# Design review of a minibinder against Cyagr_0458

The target was the UPF0102 protein Cyagr_0458 from Cyanophyceae.

Target sequence: MAPGPARCRSAAQRDGAWAEQRVLRLLRLRGWELLERNWRCRWGELDLIVRKPGRLLLVEVKGRRAGSLDGSGTAALRWQKRRRLARAWDCWLAAHPRWQRTPVEQVAALVPLPPARAPVRWVRLGD

Starting binder sequence: MRESDRRRLAELRREWSGANALEAKFALVRELAELAARVGLEGPARRYDGERRRVAASVPENPDFDQFLEANARASRAFRELFRIVERRLA

Predicted starting complex, target first:
């Protein structure tokens, strides 16, 4: 008998979900309201979209394990990732025209994965 | 001399466009202030490096998200304002 759907998740999928939940909890504590989680289109995925009055926040969540030294890409790789994110964002806005004129801020959350207990680090993208 | 200063200013602009972390932005404001001082803009250099120091002092080691956003905005404003002053000087 095959295990249920929850047992089919990979370790990477569980880490990603855990990191996203931690980030969402921290944002809610600061008064941000969730609009969208793990929204997908053919160009990519938007991890978290949260709002305050007159503000939208697009948050990319990256889980990192202790001792991992991978994570800085070349400028070209960052450009390609930003381009894919921008296309996914345009796709989301087309599906949600109410938000087309609301300013969006883009950040990344660098989340230490267990057993690390360091705080989440924030970086602003696209400045 | 003016040509090397213009090259440095252009380099700082490129580095700014790639700077995402708050610490990197603080460093770039400091470096821009150093350039400003070298080209005779000591008043603006002190003013904006002073703002950078005040912003850095106001940010705890583990800022919450609102503290991060405010510090980021202040650093960005300081860089943009000082950049414009140096750019005009070197025009």
């Amino acid at each position: 008998m095959a295990p249920g759907p929850a047992r089919c998740r990979s370790a990477a999928q569980r880490d990603g979900a855990w990191a996203e939940q931690r980030v969402l909890r921290l944002l809610r504590l600061r008064g941000w309201e969730l609009l969208e989680r793990n929204w997908r289109c053919r160009w990519g995925e938007l991890d978290l979209i949260v709002r305050k009055p007159g503000r939208l926040l697009l948050v990319e969540v990256k889980g990192r394990r202790a001792g991992s030294l991978d994570g800085s890409g070349t400028a070209a790789l960052r450009w390609q990732k930003r381009r894919r994110l921008a296309r996914a964002w345009d796709c989301w806005l087309a599906a949600h025209p109410r938000w087309q004129r609301t300013p969006v801020e883009q950040v990344a959350a660098l989340v230490p994965l267990p057993p690390a207990r360091a705080p989440v680090r924030w970086v602003r993208l696209g400045d | 001399m003016r040509e090397s200063d213009r090259r440095r200013l252009a380099e700082l602009r490129r580095e700014w466009s790639g700077a995402n972390a708050l610490e990197a932005k603080f460093a770039l404001v400091r470096e821009l202030a150093e350039l400003a001082a070298r080209v005779g803009l000591e008043g603006p250099a002190r003013r904006y490096d002073g703002e950078r120091r005040r912003v850095a002092a106001s940010v705890p080691e583990n800022p919450d998200f609102d503290q991060f956003l405010e510090a980021n905005a202040r650093a960005s404003r300081a860089f943009r304002e000082l950049f414009r002053i140096v750019e005009r000087r070197l025009a």

Every structure and binding outcome described here was computed rather than measured.

## Binder helix 4 and the loop before it

The first design, D64T/D66S, was predicted to be strongly unfavorable for binding relative to the starting binder, which remained the baseline. Binder D64, in the loop before helix 4, had rested against target R30 and formed a salt bridge with it, while D66, within the helix, had paired with target R30 and K52. Threonine and serine are polar but uncharged, and the variant could not be placed reliably on the target. Loss of charge pairing was the likely cause, although the shares of the two substitutions could not be separated.

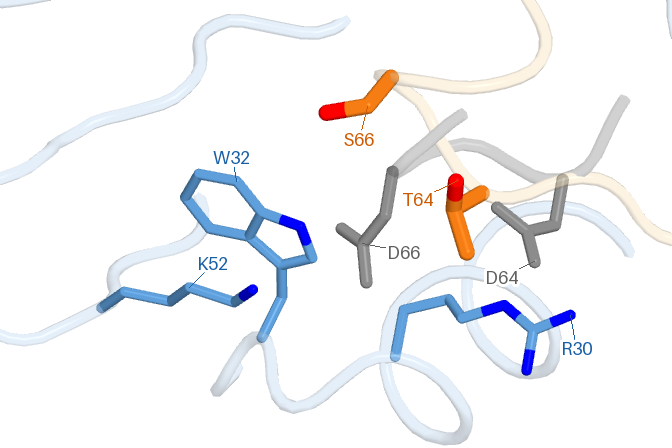
Binder D64T/D66S beside target R30, W32 and K52, with old side chains in gray, new ones in orange and target residues in blue. Only one of the repeated predictions is pictured each time, with dashes for its possible hydrogen bonds; some don't hold up in repeat predictions, and the text doesn't count them.

With G18Y/L69Y in place, predicted binding was about the same as for the baseline. In binder helix 1, G18 had only grazed target R78, whereas Y18 lay against target A75 and W79. In helix 4, the loosely engaged L69 became a tyrosine that hydrogen bonded to target R55 and E105. Binder D66 meanwhile lost its salt bridge to target K52, which may have offset the additions. Neither substitution was kept.

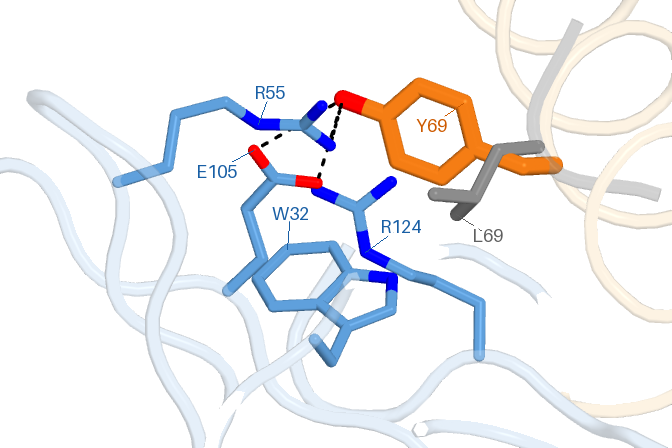
Binder L69Y with target W32, R55, E105 and R124.

## Around target R124 and R30

In predicted binding, the N20G variant was improved, and it became the baseline. N20, in a binder loop, had leaned on target V123. G20 instead made a backbone-to-backbone hydrogen bond with R124, in the same target strand. Glycine has no side chain and adopts backbone angles that are costly for other residues, so it plausibly let the loop meet the strand with less strain.

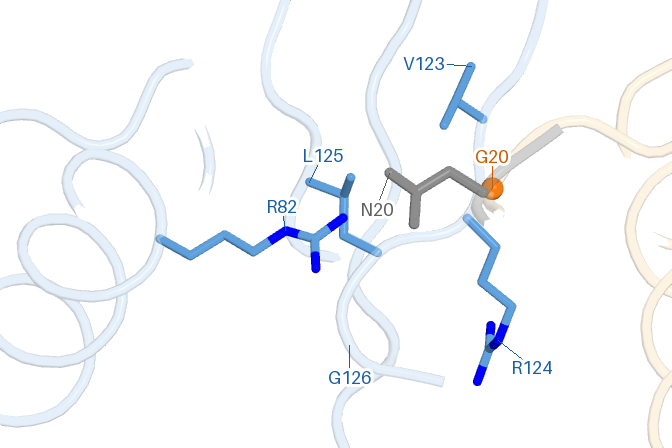
Binder N20G with target R82 and the stretch from V123 to G126.

D66Y was computed to be highly unfavorable for binding and was dropped. The aspartate had formed salt bridges with target R30 and K52, and with tyrosine there the model found no dependable arrangement of the complex. A bulky neutral ring probably suited this basic patch poorly. Binder D64 was still present, so its charge alone did not make up for the change.

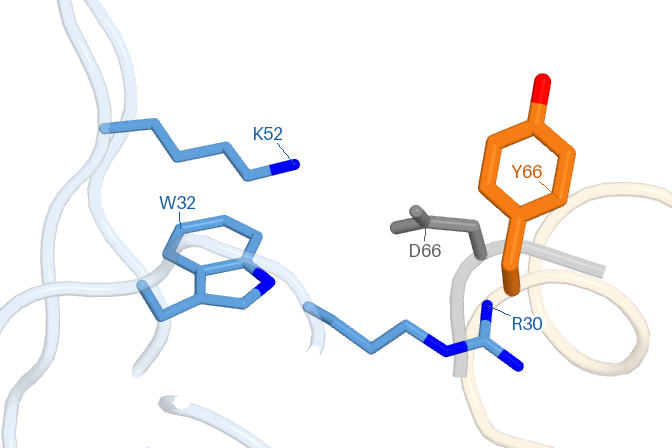
Binder D66Y with target R30, W32 and K52.

With N72Q in place, modelled binding was far weaker than for the baseline, which kept its asparagine. N72, in binder helix 4, had sat against target R124, whereas the variant had no trustworthy bound position. Glutamine carries the same amide on a side chain one methylene longer. Reach may therefore have mattered here, but the contacts did not explain so large a loss.

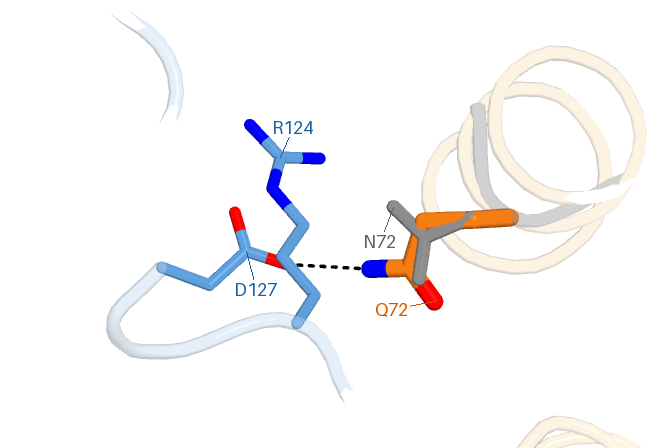
Binder N72Q with target R124 and D127.

The F68Q variant was severely impaired in predicted binding and was set aside. From binder helix 4, the F68 ring had lain across target W122, V123 and R124. No convincing complex emerged with glutamine. A flexible polar amide was presumably a poor replacement for a flat hydrophobic surface along this strand.

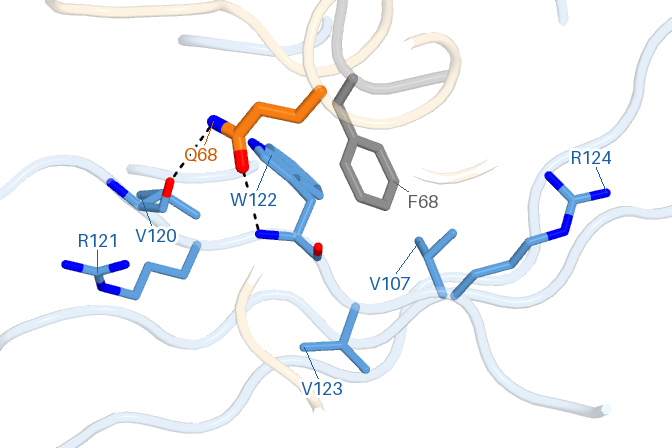
Binder F68Q with target V107 and the stretch from V120 to R124.

F68L was predicted to be unfavorable for binding. Leucine kept the ring's partners, target W122, V123 and R124, and added V107, but the binder shifted on the target. Binder G20 traded its backbone hydrogen bond with target R124 for one with Q106, binder A21 also bonded to Q106, and binder E23 paired with target R124. Binder K25 lost its salt bridge to target D127, and binder N62 left target P119. Hydrophobic character alone seemed insufficient to hold the original alignment, and F68 stayed.

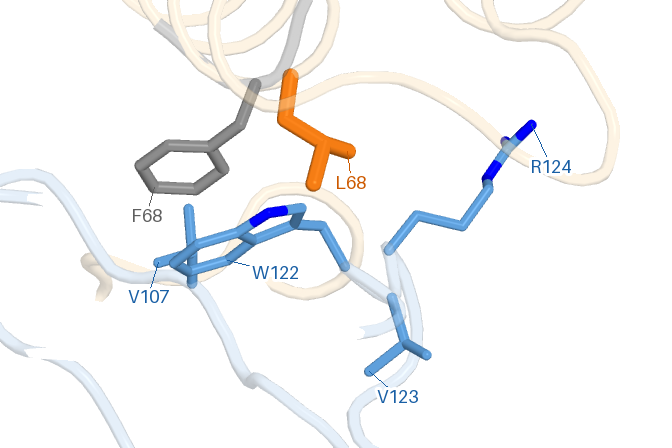
Binder F68L with target V107, W122, V123 and R124, the old binder laid onto the new pose.

With W16R/L69I in place, binding was expected to be stronger than for the baseline, and both substitutions were carried forward. In binder helix 1, W16 had only brushed target D127, and R16 made no lasting target contact. In helix 4, L69 had been at the fringe of target W32, R55, E105, V107 and R124, while I69 settled against E105 and R124. Isoleucine branches closer to the backbone than leucine and may have fitted this surface better. Neither substitution was tried alone, however, so an indirect contribution from R16 remained possible.

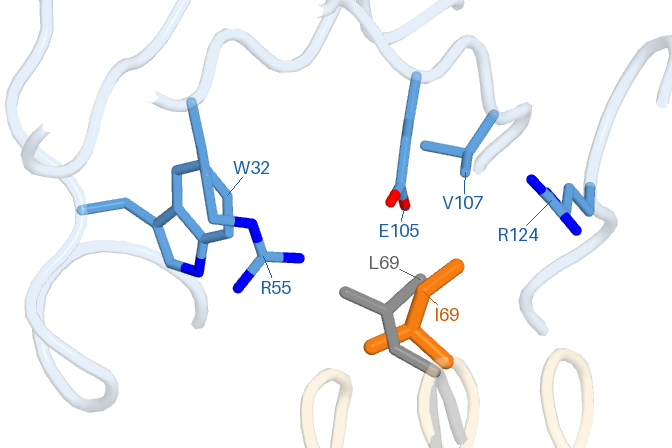
Binder L69I with target W32, R55, E105, V107 and R124.

## The binder loops at positions 20 and 63

Predicted binding of the G20D variant was greatly impaired, and the baseline stood. G20 had supplied the backbone hydrogen bond to target R124, but with aspartate the binder's placement became uncertain. A short side chain holding a charge close to the backbone may have disturbed the loop or been costly to shield from water. The target's arginines in this region were not enough to make the acid favorable.

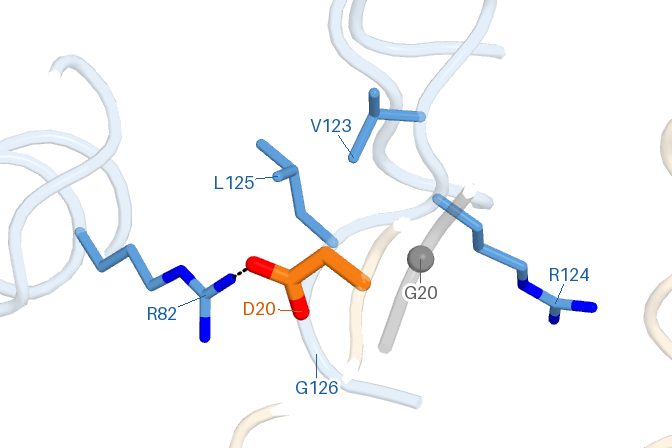
Binder G20D with target R82, V123, R124, L125 and G126.

P63W was modelled as very unfavorable for binding and was not adopted. Binder P63 had made only glancing contact with target W122, yet the variant yielded no reliable complex. Direct contacts did not account for this. Proline restricts the backbone, and it may have set the loop geometry that presented binder N62 to target P119 and binder D64 to target R30.

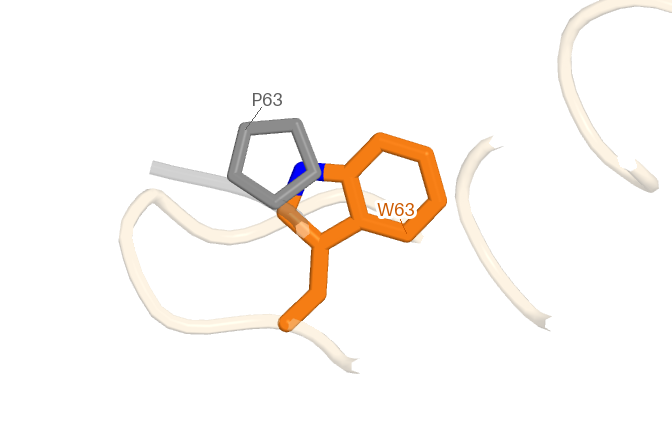
Binder P63W, with the variant laid onto the earlier design's pose and no target residue close enough to be drawn.

With P63L in place, computed binding was far weaker than for the baseline, so proline was retained. Its light touch on target W122 again gave way to an unresolved binding position. Leucine is much smaller than tryptophan, so the shared result pointed more toward the loss of proline's backbone constraint than toward the size of its replacement.

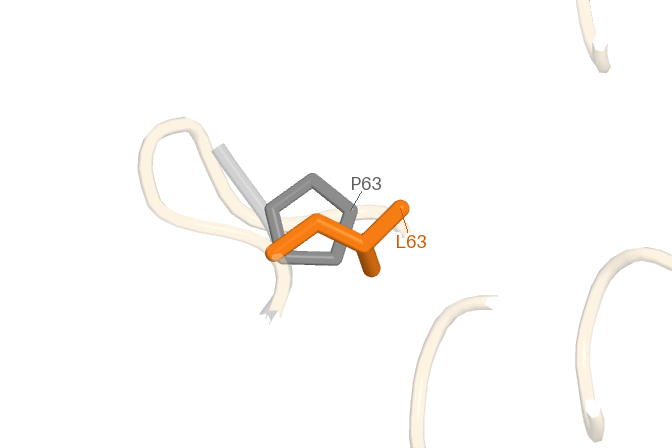
Binder P63L, with no target residue near enough to be drawn.

## Binder helix 4 against target W122

The F68L variant, now built on the baseline containing W16R/L69I, was severely impaired in predicted binding and was discarded. F68 had still covered target W122, V123 and R124. Leucine had earlier given a shifted complex, but this time no credible one was obtained. The cost of losing the ring apparently depended on the surrounding sequence, perhaps on the neighboring binder I69.

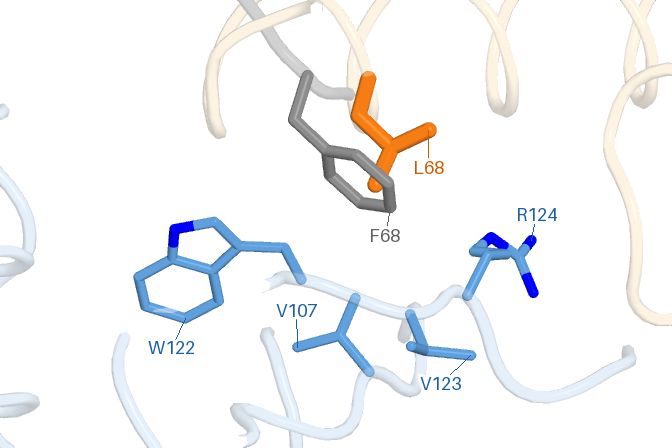
Binder F68L with target V107, W122, V123 and R124.

F65I was predicted to be favorable for binding and joined the baseline. In binder helix 4, F65 had occupied a hydrophobic patch formed by target L27, W32, L57, V107 and W122. I65 kept L27, L57 and W122, gave up W32 and V107, and came against target R30. Binder I69 also exchanged its contact with target R124 for one with L57. The smaller branched side chain may have let the helix seat more comfortably, and an aromatic ring was evidently not required here.

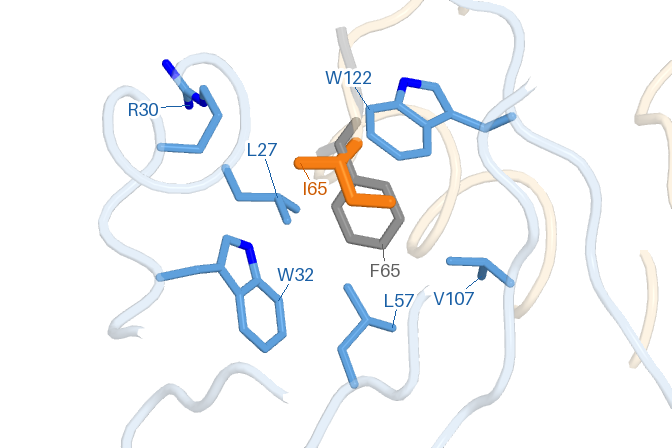
Binder F65I with target L27, R30, W32, L57, V107 and W122.

With F68W in place, predicted binding was weaker than for the baseline, and phenylalanine stayed. Tryptophan preserved the contacts with target W122, V123 and R124, reached V107, and hydrogen bonded to the W122 backbone. Binder N72 also gained a hydrogen bond to target E105. However, binder K25 now pressed against target R124, bringing positive charges together. That repulsion, or the difficulty of accommodating a larger ring, may have outweighed the new bonds.

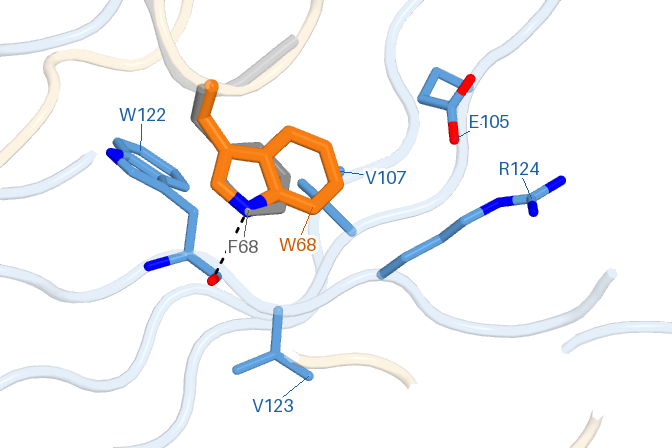
Binder F68W with target E105, V107, W122, V123 and R124.

## Binder position 20 and the target strand

The G20M/D66E variant was impaired in modelled binding and was not kept. M20 retained the backbone hydrogen bond to target R124 and added contacts with target R78, V123, R124 and L125. E66 preserved the aspartate's hydrogen bond to target W32 and salt bridge to K52, but it leaned on W32 and paired with target R55 instead of R30. Binder K25 gained a salt bridge to target D127. The loss could have come from replacing glycine, from giving up the R30 pairing, or from both.

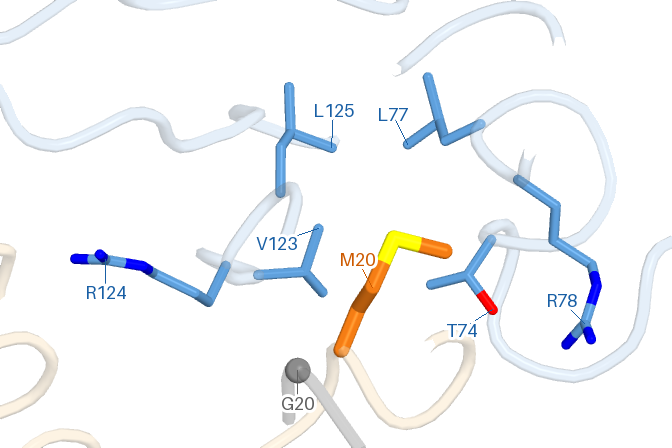
Binder G20M with target T74, L77, R78, V123, R124 and L125.

G20F was computed to be unfavorable for binding, leaving the baseline as it was. The backbone hydrogen bond to target R124 survived, the new ring rested on target V123, and binder E23 formed a salt bridge with target R121. These contacts did not explain the decline, which may have reflected a less comfortable loop conformation.

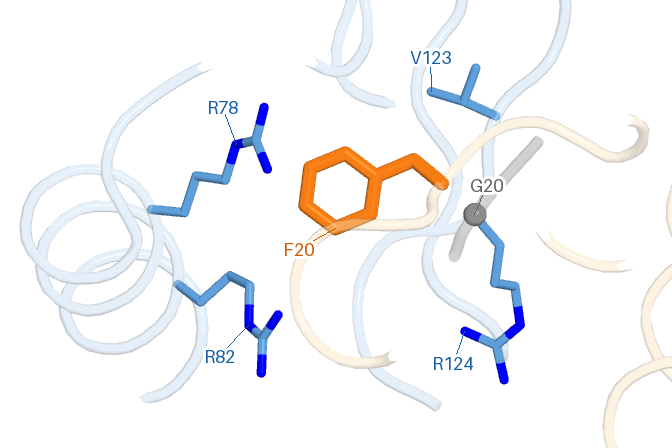
Binder G20F with target R78, R82, V123 and R124.

With G20E/E34R in place, expected binding was about the same as for the baseline, and the pair was not carried forward. E20 kept the backbone bond to target R124 and lay against target V123 and L125. Binder A19 gained a backbone-to-backbone hydrogen bond with target G126, binder E23 paired with target R121, and binder K25 bonded to the target R124 backbone. Position 34, in binder helix 2, had no persistent target contact before or after. Glutamate's extra length may have placed its charge better than aspartate could, with the added bonds offsetting the loss of glycine, but E34R and the newer baseline confounded that comparison.

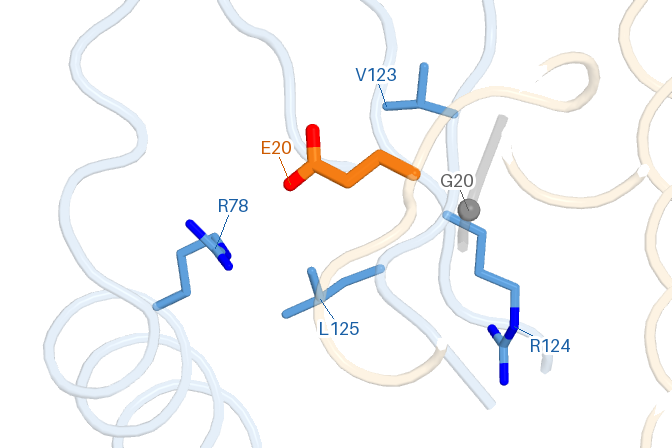
Binder G20E with target R78, V123, R124 and L125.

In predicted binding, the G20S variant was impaired, and glycine was retained. Serine made the same backbone hydrogen bond to target R124, so the contacts offered no explanation. A penalty for even this small side chain was consistent with the loop benefiting from glycine's conformational freedom.

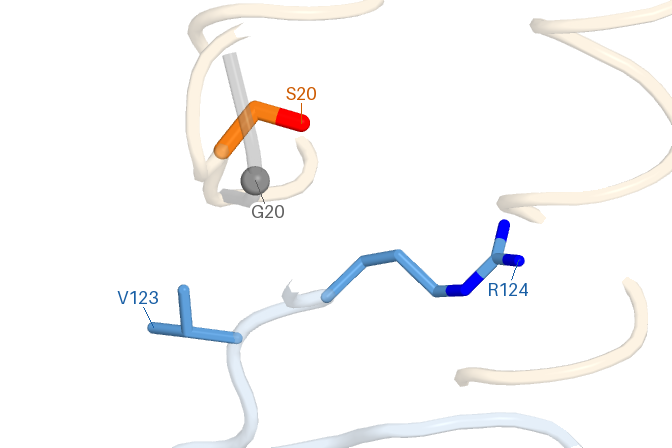
Binder G20S with target V123 and R124.

## The interface as a whole

The best design overall carried W16R/N20G/F65I/L69I. It was predicted to bind far better than the starting binder, and its interface was modelled with confidence.

Final binder sequence: MRESDRRRLAELRRERSGAGALEAKFALVRELAELAARVGLEGPARRYDGERRRVAASVPENPDIDQFIEANARASRAFRELFRIVERRLA

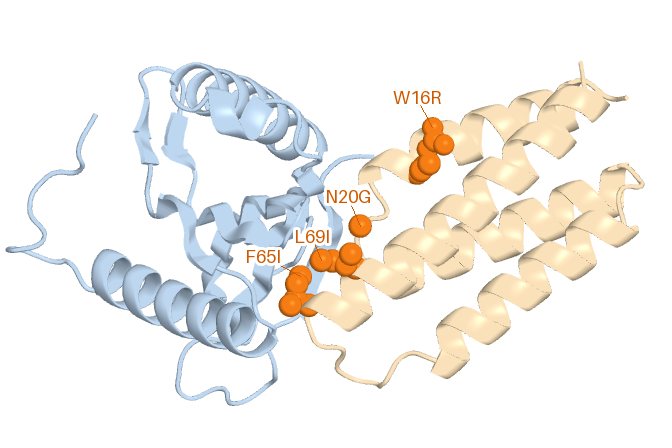
The whole final complex, with the target in pale blue, the binder in pale orange and the side chains that differ from the start as orange spheres.

The predictions favored a binder whose helix 4 presented a closely fitted hydrophobic face. Isoleucine at 65 met target L27, R30, L57 and W122, and phenylalanine at 68 covered target W122 through R124. Isoleucine at 69 lay against target L57, though its benefit was seen only together with W16R. Beside this face, binder D64 and D66 paired with the basic patch of target R30 and K52, with D66 also hydrogen bonding to target W32, while the short amide of binder N72 sat against target R124. In the binder loops, glycine was preferred at 20, where it bonded to the target R124 backbone, and proline at 63, next to the contact between binder N62 and target P119.

The predictions disfavored neutralizing the binder's aspartate pair, placing tyrosine at 66, lengthening N72, replacing P63, or exchanging F68 for a polar, smaller or larger side chain. No side chain tried at binder position 20 improved on glycine, and aspartate was especially costly there. Additional contacts often brought no predicted gain, so this target appeared to reward side chains of the right shape and charge, on an unstrained backbone, more than added bulk.